# A minibinder against a Paenibacillus IS110 family transposase

## Sequences and site

Target, an IS110 family transposase from Paenibacillus (possibly a single domain): MSRISETTLVIGTDIAKHNHVARAFNYRGIEIDKRCLFQSDENGLLNLLMWIESIKQEHGLTDVLLGVETTGHYWLPLFHFLKQRARYRSRAGEPASCQEKQGT

Starting minibinder, 94 residues: SSKKLSPSEFVNEANKLLSNASKAPEKTKEEKRKRAKKFSPRYIESIIRVLSGALDHPRLRKAALERLRNVAEVTGDEKLAKRVRRIIEKKLSQ

All structures and binding effects reported here were predicted by computation, and none was measured.

The site centred on a target helix running from Glu42 to Glu58, flanked by the Asp33 loop and by a helix carrying Phe81 and Arg85. The binder met it with helices 1, 3 and 4 and the loop between the latter two. Each step applied script-chosen mutations to the reference, meaning the best design up to that point.

## The helical face and its edges

Step 1 combined P7Q, Y43N and L60R. Binder Pro7 had rested on target Asp33, Ser54, Ile55 and Glu58, Tyr43 on target Gln57 and Glu58, and Leu60 on target Glu42, Leu45 and Phe81. The variant's predicted affinity sank far below the reference. No reliable binding pose emerged. A charge at the largely hydrophobic position 60 was a plausible cause, but the mutations could not be separated.

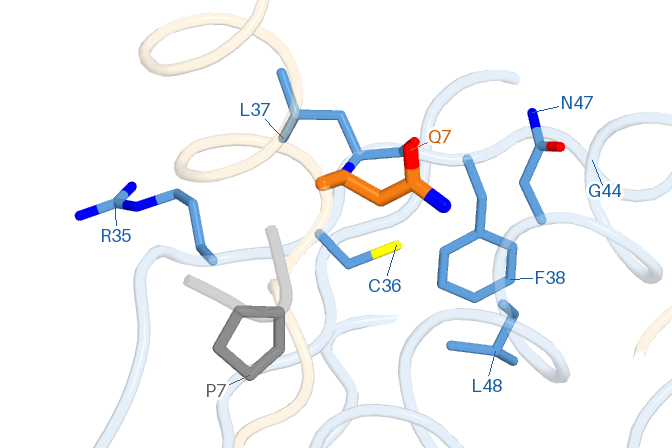
P7Q near target Arg35, Phe38 and Asn47, with the variant overlaid on the earlier pose (old side chain gray, new one orange, target residues blue). Throughout, dashed lines are the polar contacts of just the one model drawn; the discussion ignores those that don't recur across predictions.

Step 2 introduced N15K and S46H. Binder Asn15 had hydrogen-bonded to target Asn47, while Ser46 only grazed target Glu53 and Gln57. These changes greatly decreased the computed affinity. The binder's placement became uncertain, so no contacts were available to explain the loss.

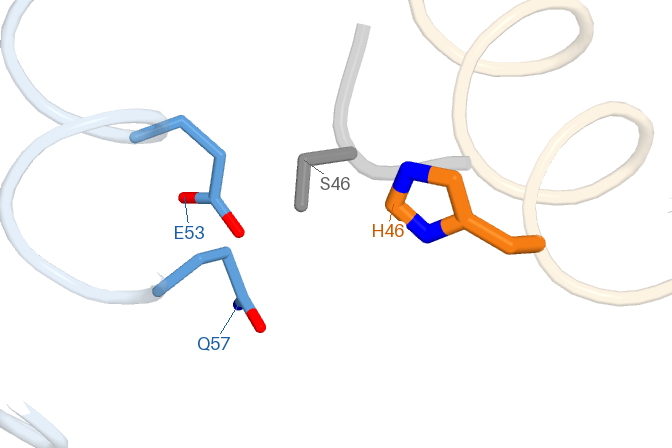
S46H beside target Glu53 and Gln57, with the variant overlaid on the earlier pose.

Step 3 paired R42E with L60Q. Binder Arg42 had no persistent partner, whereas Leu60 lay against target Glu42, Leu45 and Phe81. With this pair, the binder was predicted to hold the target far less firmly. It again lacked a dependable pose. Glutamine may have been too polar for the leucine's site, and the added glutamate may have been unwelcome near the acidic end of the target helix.

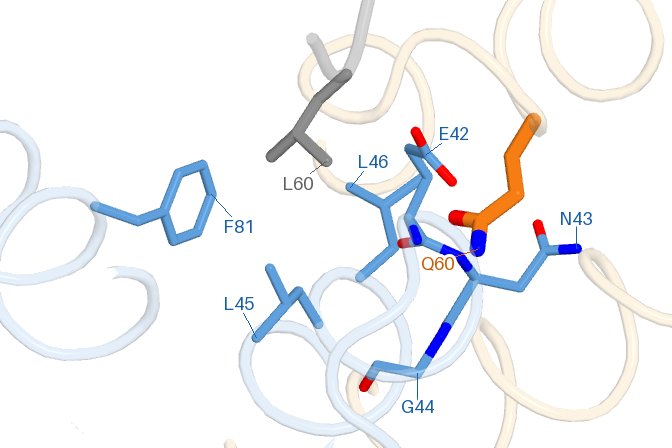
L60Q among target Glu42, Leu45, Leu46 and Phe81, with the variant overlaid on the earlier pose.

Step 4 made F10H, I47E and R67M. Binder Phe10 had brushed target Ser54, and Ile47 had covered target Met50. Binder Arg67 had lain across target Leu46 and hydrogen-bonded to Asn43. The mutations made modelled binding much weaker, and the starting design remained the reference. No trustworthy complex formed, possibly because a carboxylate was costly to bury against target Met50 and methionine could not replace the arginine's hydrogen bond.

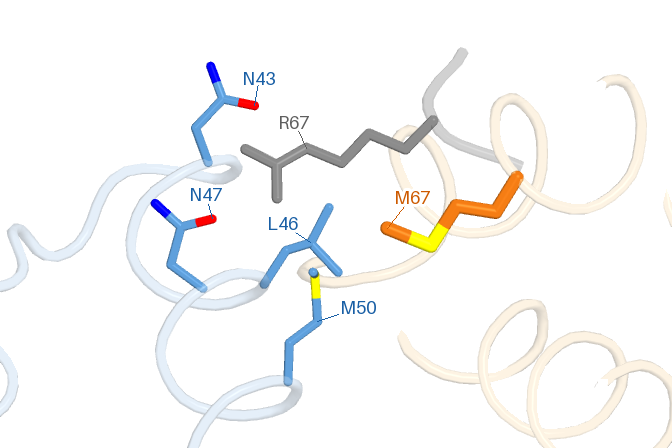
R67M near target Asn43, Leu46, Asn47 and Met50, with the variant overlaid on the earlier pose.

Step 5 combined Y43K and G53L in helix 3. Binder Tyr43 had leaned on target Gln57 and Glu58, hydrogen-bonding to the latter, and Gly53 had scarcely reached target Arg85. The variant's predicted affinity rose far above the reference, and both mutations were carried forward. Binder Lys43 hydrogen-bonded to target Ser54, and Leu53 reached target Ala86. Binder Asn15 gained a hydrogen bond to target Asn43, although Ile47 lost its packing against target Met50. Leucine plausibly steadied the helix and added nonpolar surface, while lysine may have suited the acidic surroundings. Neither was tested alone.

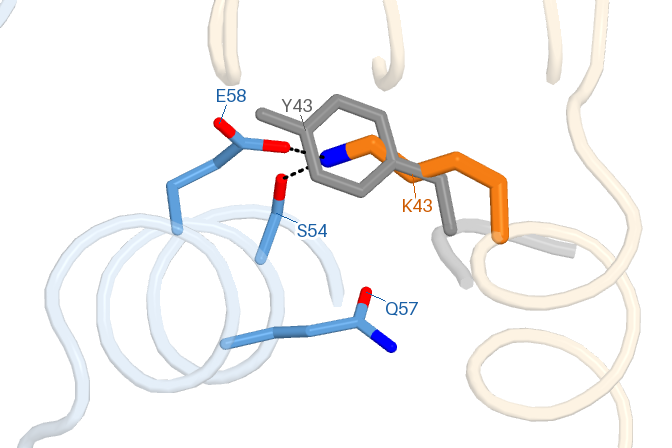
Y43K beside target Ser54, Gln57 and Glu58.

Step 6 introduced K32V, H57F and E66R. Binder His57 had sat against target Leu78 and Phe81, while Lys32 and Glu66 had no lasting contacts. The changes increased the computed affinity, and this variant became the reference. Binder Phe57 kept both partners and added target Pro77, and Ile47 returned to target Met50. Binder Val32 still had no regular partner, and Arg66 only skimmed target Asn43. A nonpolar ring on a nonpolar patch was the likeliest explanation, though its effect was not isolated.

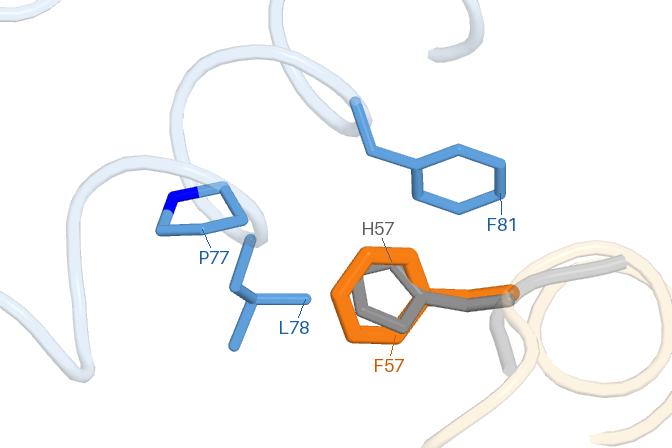
H57F with target Pro77, Leu78 and Phe81.

## Along the target helix from Glu42 to Gln57

Step 7 made R42L, V50Y and L60M. Binder Arg42 had by now touched target Gln57. Binder Val50 had contacted target Leu49, Met50 and Glu53, and Leu60 had contacted target Glu42, Leu45 and Leu46. With these mutations, the binder was predicted to hold the target much less firmly. Binder Tyr50 lay on target Leu46 and Met50, away from Leu49, and Met60 lost target Leu45. The tyrosine was probably too large for the valine's space and may have shifted the binder.

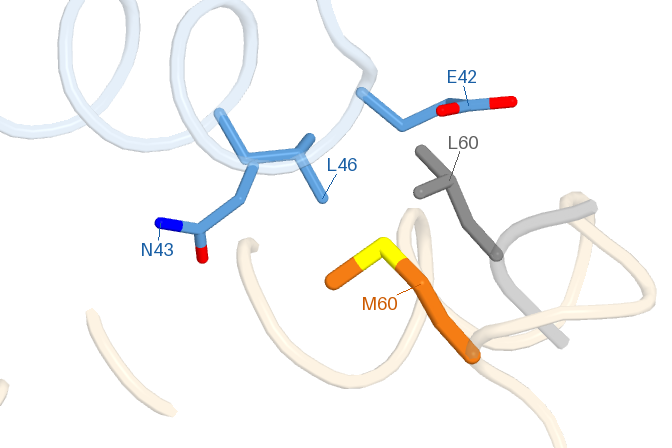
L60M near target Glu42, Asn43 and Leu46, with the old binder overlaid on the new pose.

Step 8 combined R42G, I47L and L60N. Binder Arg42 had met target Gln57, Ile47 target Met50, and Leu60 target Glu42, Leu45 and Leu46. The set made predicted binding far weaker. Binder Leu47 still reached target Met50, but Asn60 left both target leucines and hydrogen-bonded to the backbone of target Glu42. That bond apparently did not repay the lost hydrophobic packing, and glycine may also have loosened helix 3.

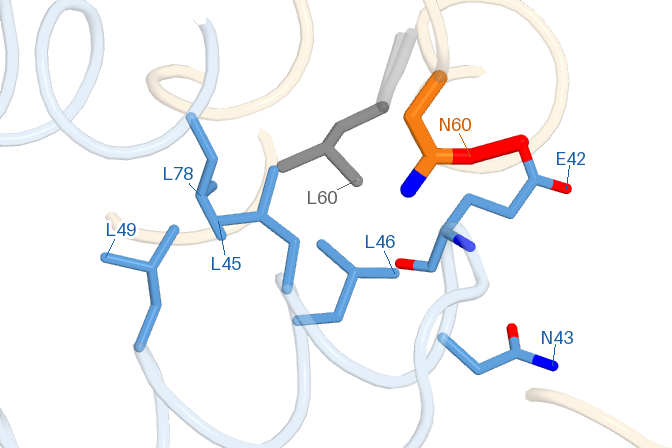
L60N among target Glu42, Asn43, Leu45 and Leu46.

Step 9 introduced V11A, R59F and A64L. Binder Val11 had nestled against target Met50 and Trp51, Arg59 had hydrogen-bonded to the backbone of target Ser40, and Ala64 had touched target Leu46. The variant's expected affinity fell far below the reference. Binder Ala11 retained only target Trp51, Phe59 made glancing contacts without the hydrogen bond, and Leu64 gained no new partner. Reduced packing at position 11 and the missing polar anchor at 59 could both have contributed.

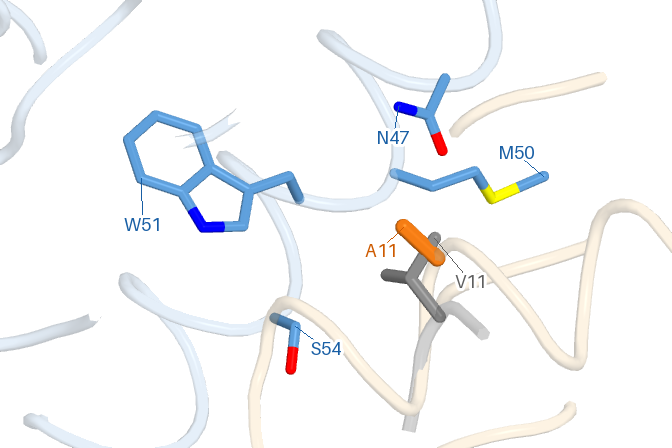
V11A near target Asn47, Met50, Trp51 and Ser54.

Step 10 paired L51W with A63L. Binder Leu51 had lightly touched target Leu46 and Met50, as Ala63 had target Glu42, Asn43 and Leu46. The changes sharply decreased the modelled affinity. Both larger side chains packed more fully on those same residues, but binder Pro7 lost target Glu58, and Ser8 lost hydrogen bonds to target Lys34 and Trp51. Added bulk may have wedged the surfaces out of register.

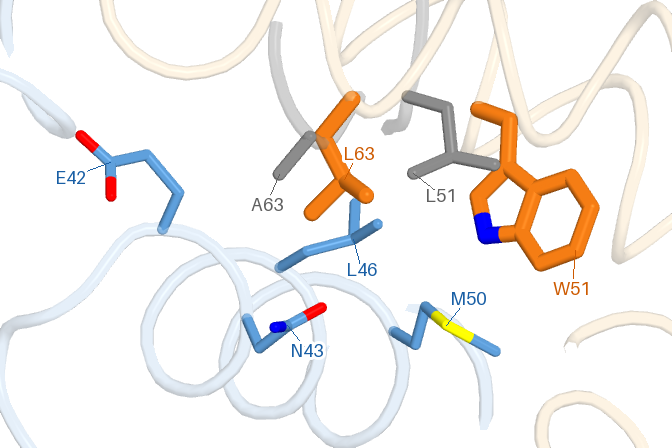
A63L and L51W with target Glu42, Asn43, Leu46 and Met50.

Step 11 made R42S and A54V. Binder Arg42 had rested on target Gln57, and Ala54 had just reached target Leu46. With this pair, the binder was predicted to hold the target about as firmly, so the step 6 design remained the reference. Binder Ser42 kept the contact with target Gln57, and Val54 made only marginal contacts. Arginine therefore seemed dispensable at position 42, which pointed towards the accompanying mutations in steps 3, 7 and 8.

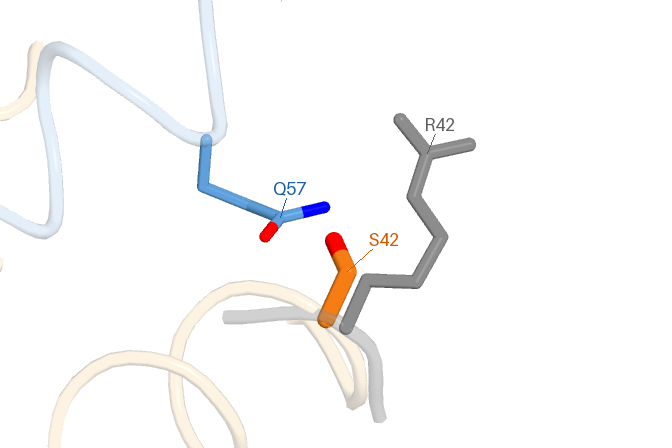
R42S beside target Gln57.

## The Asp33 loop and the central hydrophobic surface

Step 12 combined S8K, V50I and R67K. Binder Ser8 had hydrogen-bonded to target Asp33, Trp51 and the Lys34 backbone, and Val50 had sat on target Leu49, Met50 and Glu53. Binder Arg67 had hydrogen-bonded to target Asn43 and Asn47 while covering Leu46 and Met50. The mutations made computed binding much weaker. Binder Ile50 kept the valine's partners, but Lys8 and Lys67 lost their predecessors' hydrogen bonds. Lysine was perhaps too long for position 8, and at 67 it probably could not bridge the asparagines as a guanidinium group had.

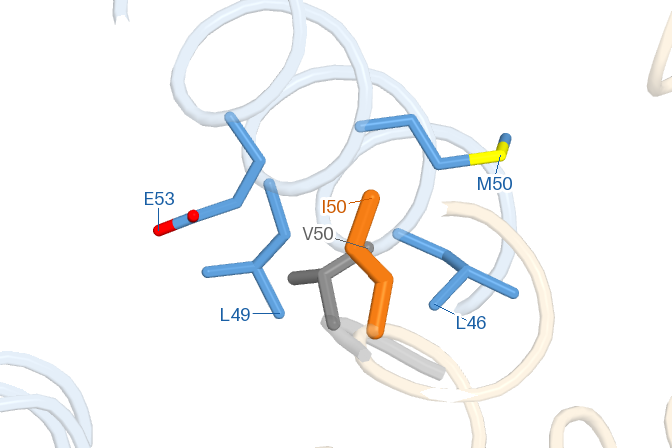
V50I among target Leu46, Leu49, Met50 and Glu53.

Step 13 introduced V11M, V50R and F57Y. Binder Val11 and Val50 had flanked target Met50, and Phe57 had covered target Pro77, Leu78 and Phe81. The variant's predicted affinity dropped far below the reference. Binder Met11 lost target Trp51, and Arg50 gave up target Leu49 while hydrogen-bonding to Gln57. Binder Tyr57 kept target Phe81 but exchanged Pro77 and Leu78 for Arg85. Each mutation thus surrendered a hydrophobic partner, which likely accounted for the decline.

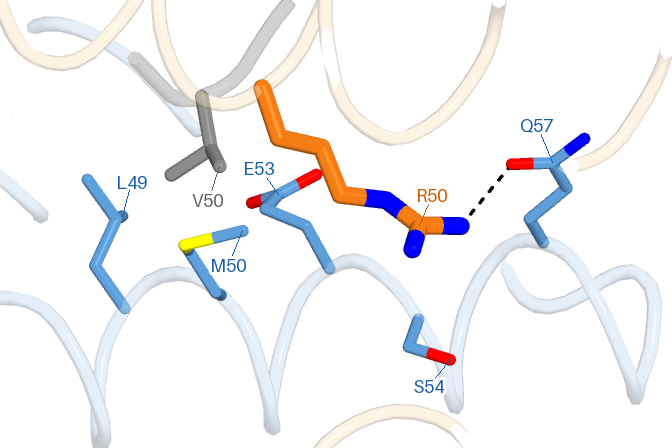
V50R near target Leu49, Met50, Glu53 and Gln57.

Step 14 made S8A, A14I and T28V. Binder Ser8 had hydrogen-bonded to target Asp33, Lys34 and Trp51, whereas Ala14 and Thr28 had no consistent partners. The changes increased the predicted affinity, and all three entered the reference. Binder Ala8 kept only the backbone hydrogen bond to target Asp33, which binder Ser6 now also engaged. Binder Ile14 grazed target Met50, and Val28 made no stable contact. The contacts did not clearly explain the gain. The hydroxyl at position 8 was evidently expendable, and alanine may have stabilised helix 1.

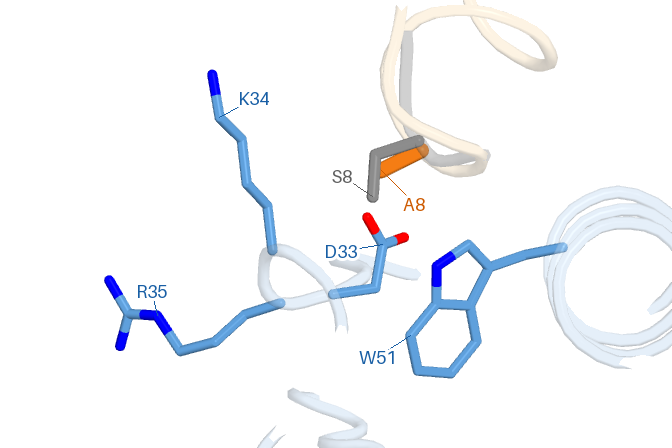
S8A with target Asp33, Lys34, Arg35 and Trp51.

Step 15 combined K43P, V50L and D56A. Binder Lys43 had been in slight contact with target Gln57 and Glu58, and Val50 had fitted against target Leu49, Met50 and Glu53. Binder Asp56 had touched target Phe81 and formed a salt bridge with Arg85. With these mutations, the binder was expected to hold the target far less firmly. Its pose could not be assigned reliably. Proline may have distorted helix 3, with the removed charge and the larger residue at 50 as other possible causes.

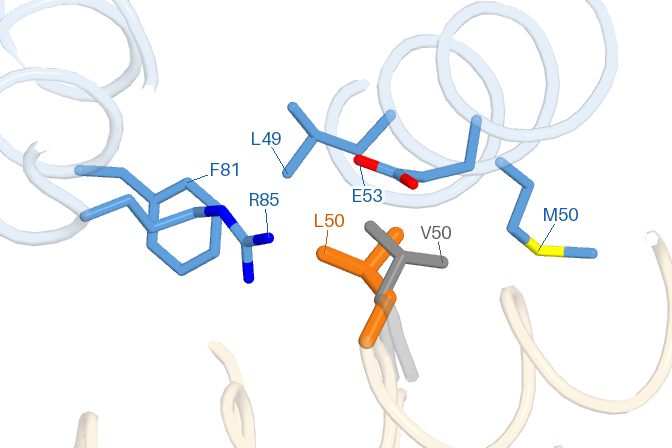
V50L near target Leu49, Met50, Glu53, Phe81 and Arg85, with the variant overlaid on the earlier pose.

Step 16 paired V11A with L60Y. Binder Val11 had contacted target Met50 and Trp51, and Leu60 had contacted target Glu42, Leu45 and Leu46. The pair made modelled binding far weaker and was not kept. Binder Tyr60 reached target Trp75 and Leu78 and hydrogen-bonded to the target backbone at Tyr74 and Trp75, but left Leu46. Binder Ala11 again lost target Met50, while Asn15 and Arg49 lost their polar links to target Asn47 and Glu53, respectively. The new peripheral contacts seemed not to compensate for losses along the central helix.

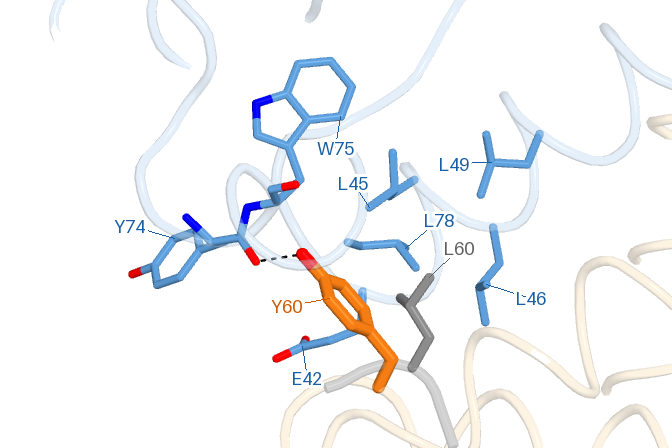
L60Y among target Glu42, Leu45, Leu46, Tyr74, Trp75 and Leu78.

## The interface as a whole

The best design came from step 14 and carried S8A, A14I, T28V, K32V, Y43K, G53L, H57F and E66R. It was predicted to bind far better than the starting design, through a confidently modelled interface.

Final sequence: SSKKLSPAEFVNEINKLLSNASKAPEKVKEEVRKRAKKFSPRKIESIIRVLSLALDFPRLRKAALRRLRNVAEVTGDEKLAKRVRRIIEKKLSQ

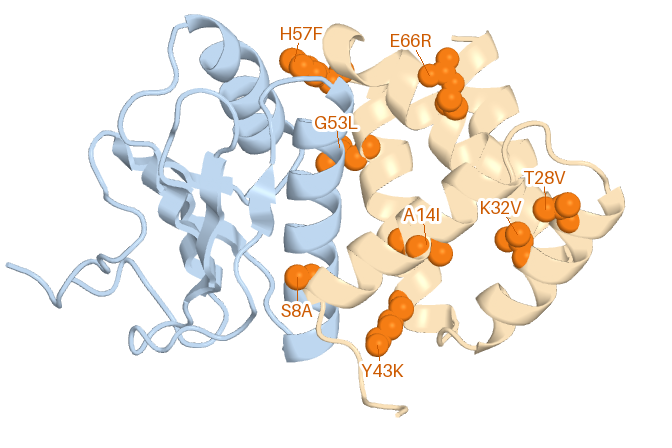
The final complex, with the target pale blue, the binder pale orange and side chains that differ from the start as orange spheres.

The predictions favored closely fitted aliphatic side chains over target Leu45, Leu46, Leu49, Met50 and Trp51, supplied chiefly by binder Val11, Ile47, Val50 and Leu60. Every variant altering one of these fared far worse, though always alongside other mutations. They also favored nonpolar cover of the neighbouring target helix, with binder Phe57 on target Pro77, Leu78 and Phe81, and Leu53 ending up against target Phe81 and Arg85.

Around this core, the favored design kept complementary polar groups. Binder Arg67 bridged target Asn43 and Asn47, and Asn15 also bonded to target Asn47. Binder Lys4, Arg49 and Arg59 paired with target Glu58, Glu53 and Glu42, respectively, while binder Glu9 and Asp56 paired with target Lys34 and Arg85. A small residue suited binder position 8, lysine was accommodated at 43, and position 42 accepted serine as well as arginine.

The predictions disfavored combinations that put charged or polar residues in the core, enlarged binder positions 50, 51, 63 or 64, shrank Val11, replaced Arg67 or placed proline in helix 3. They favored extending the interface only where the fit along the central target helix was largely preserved.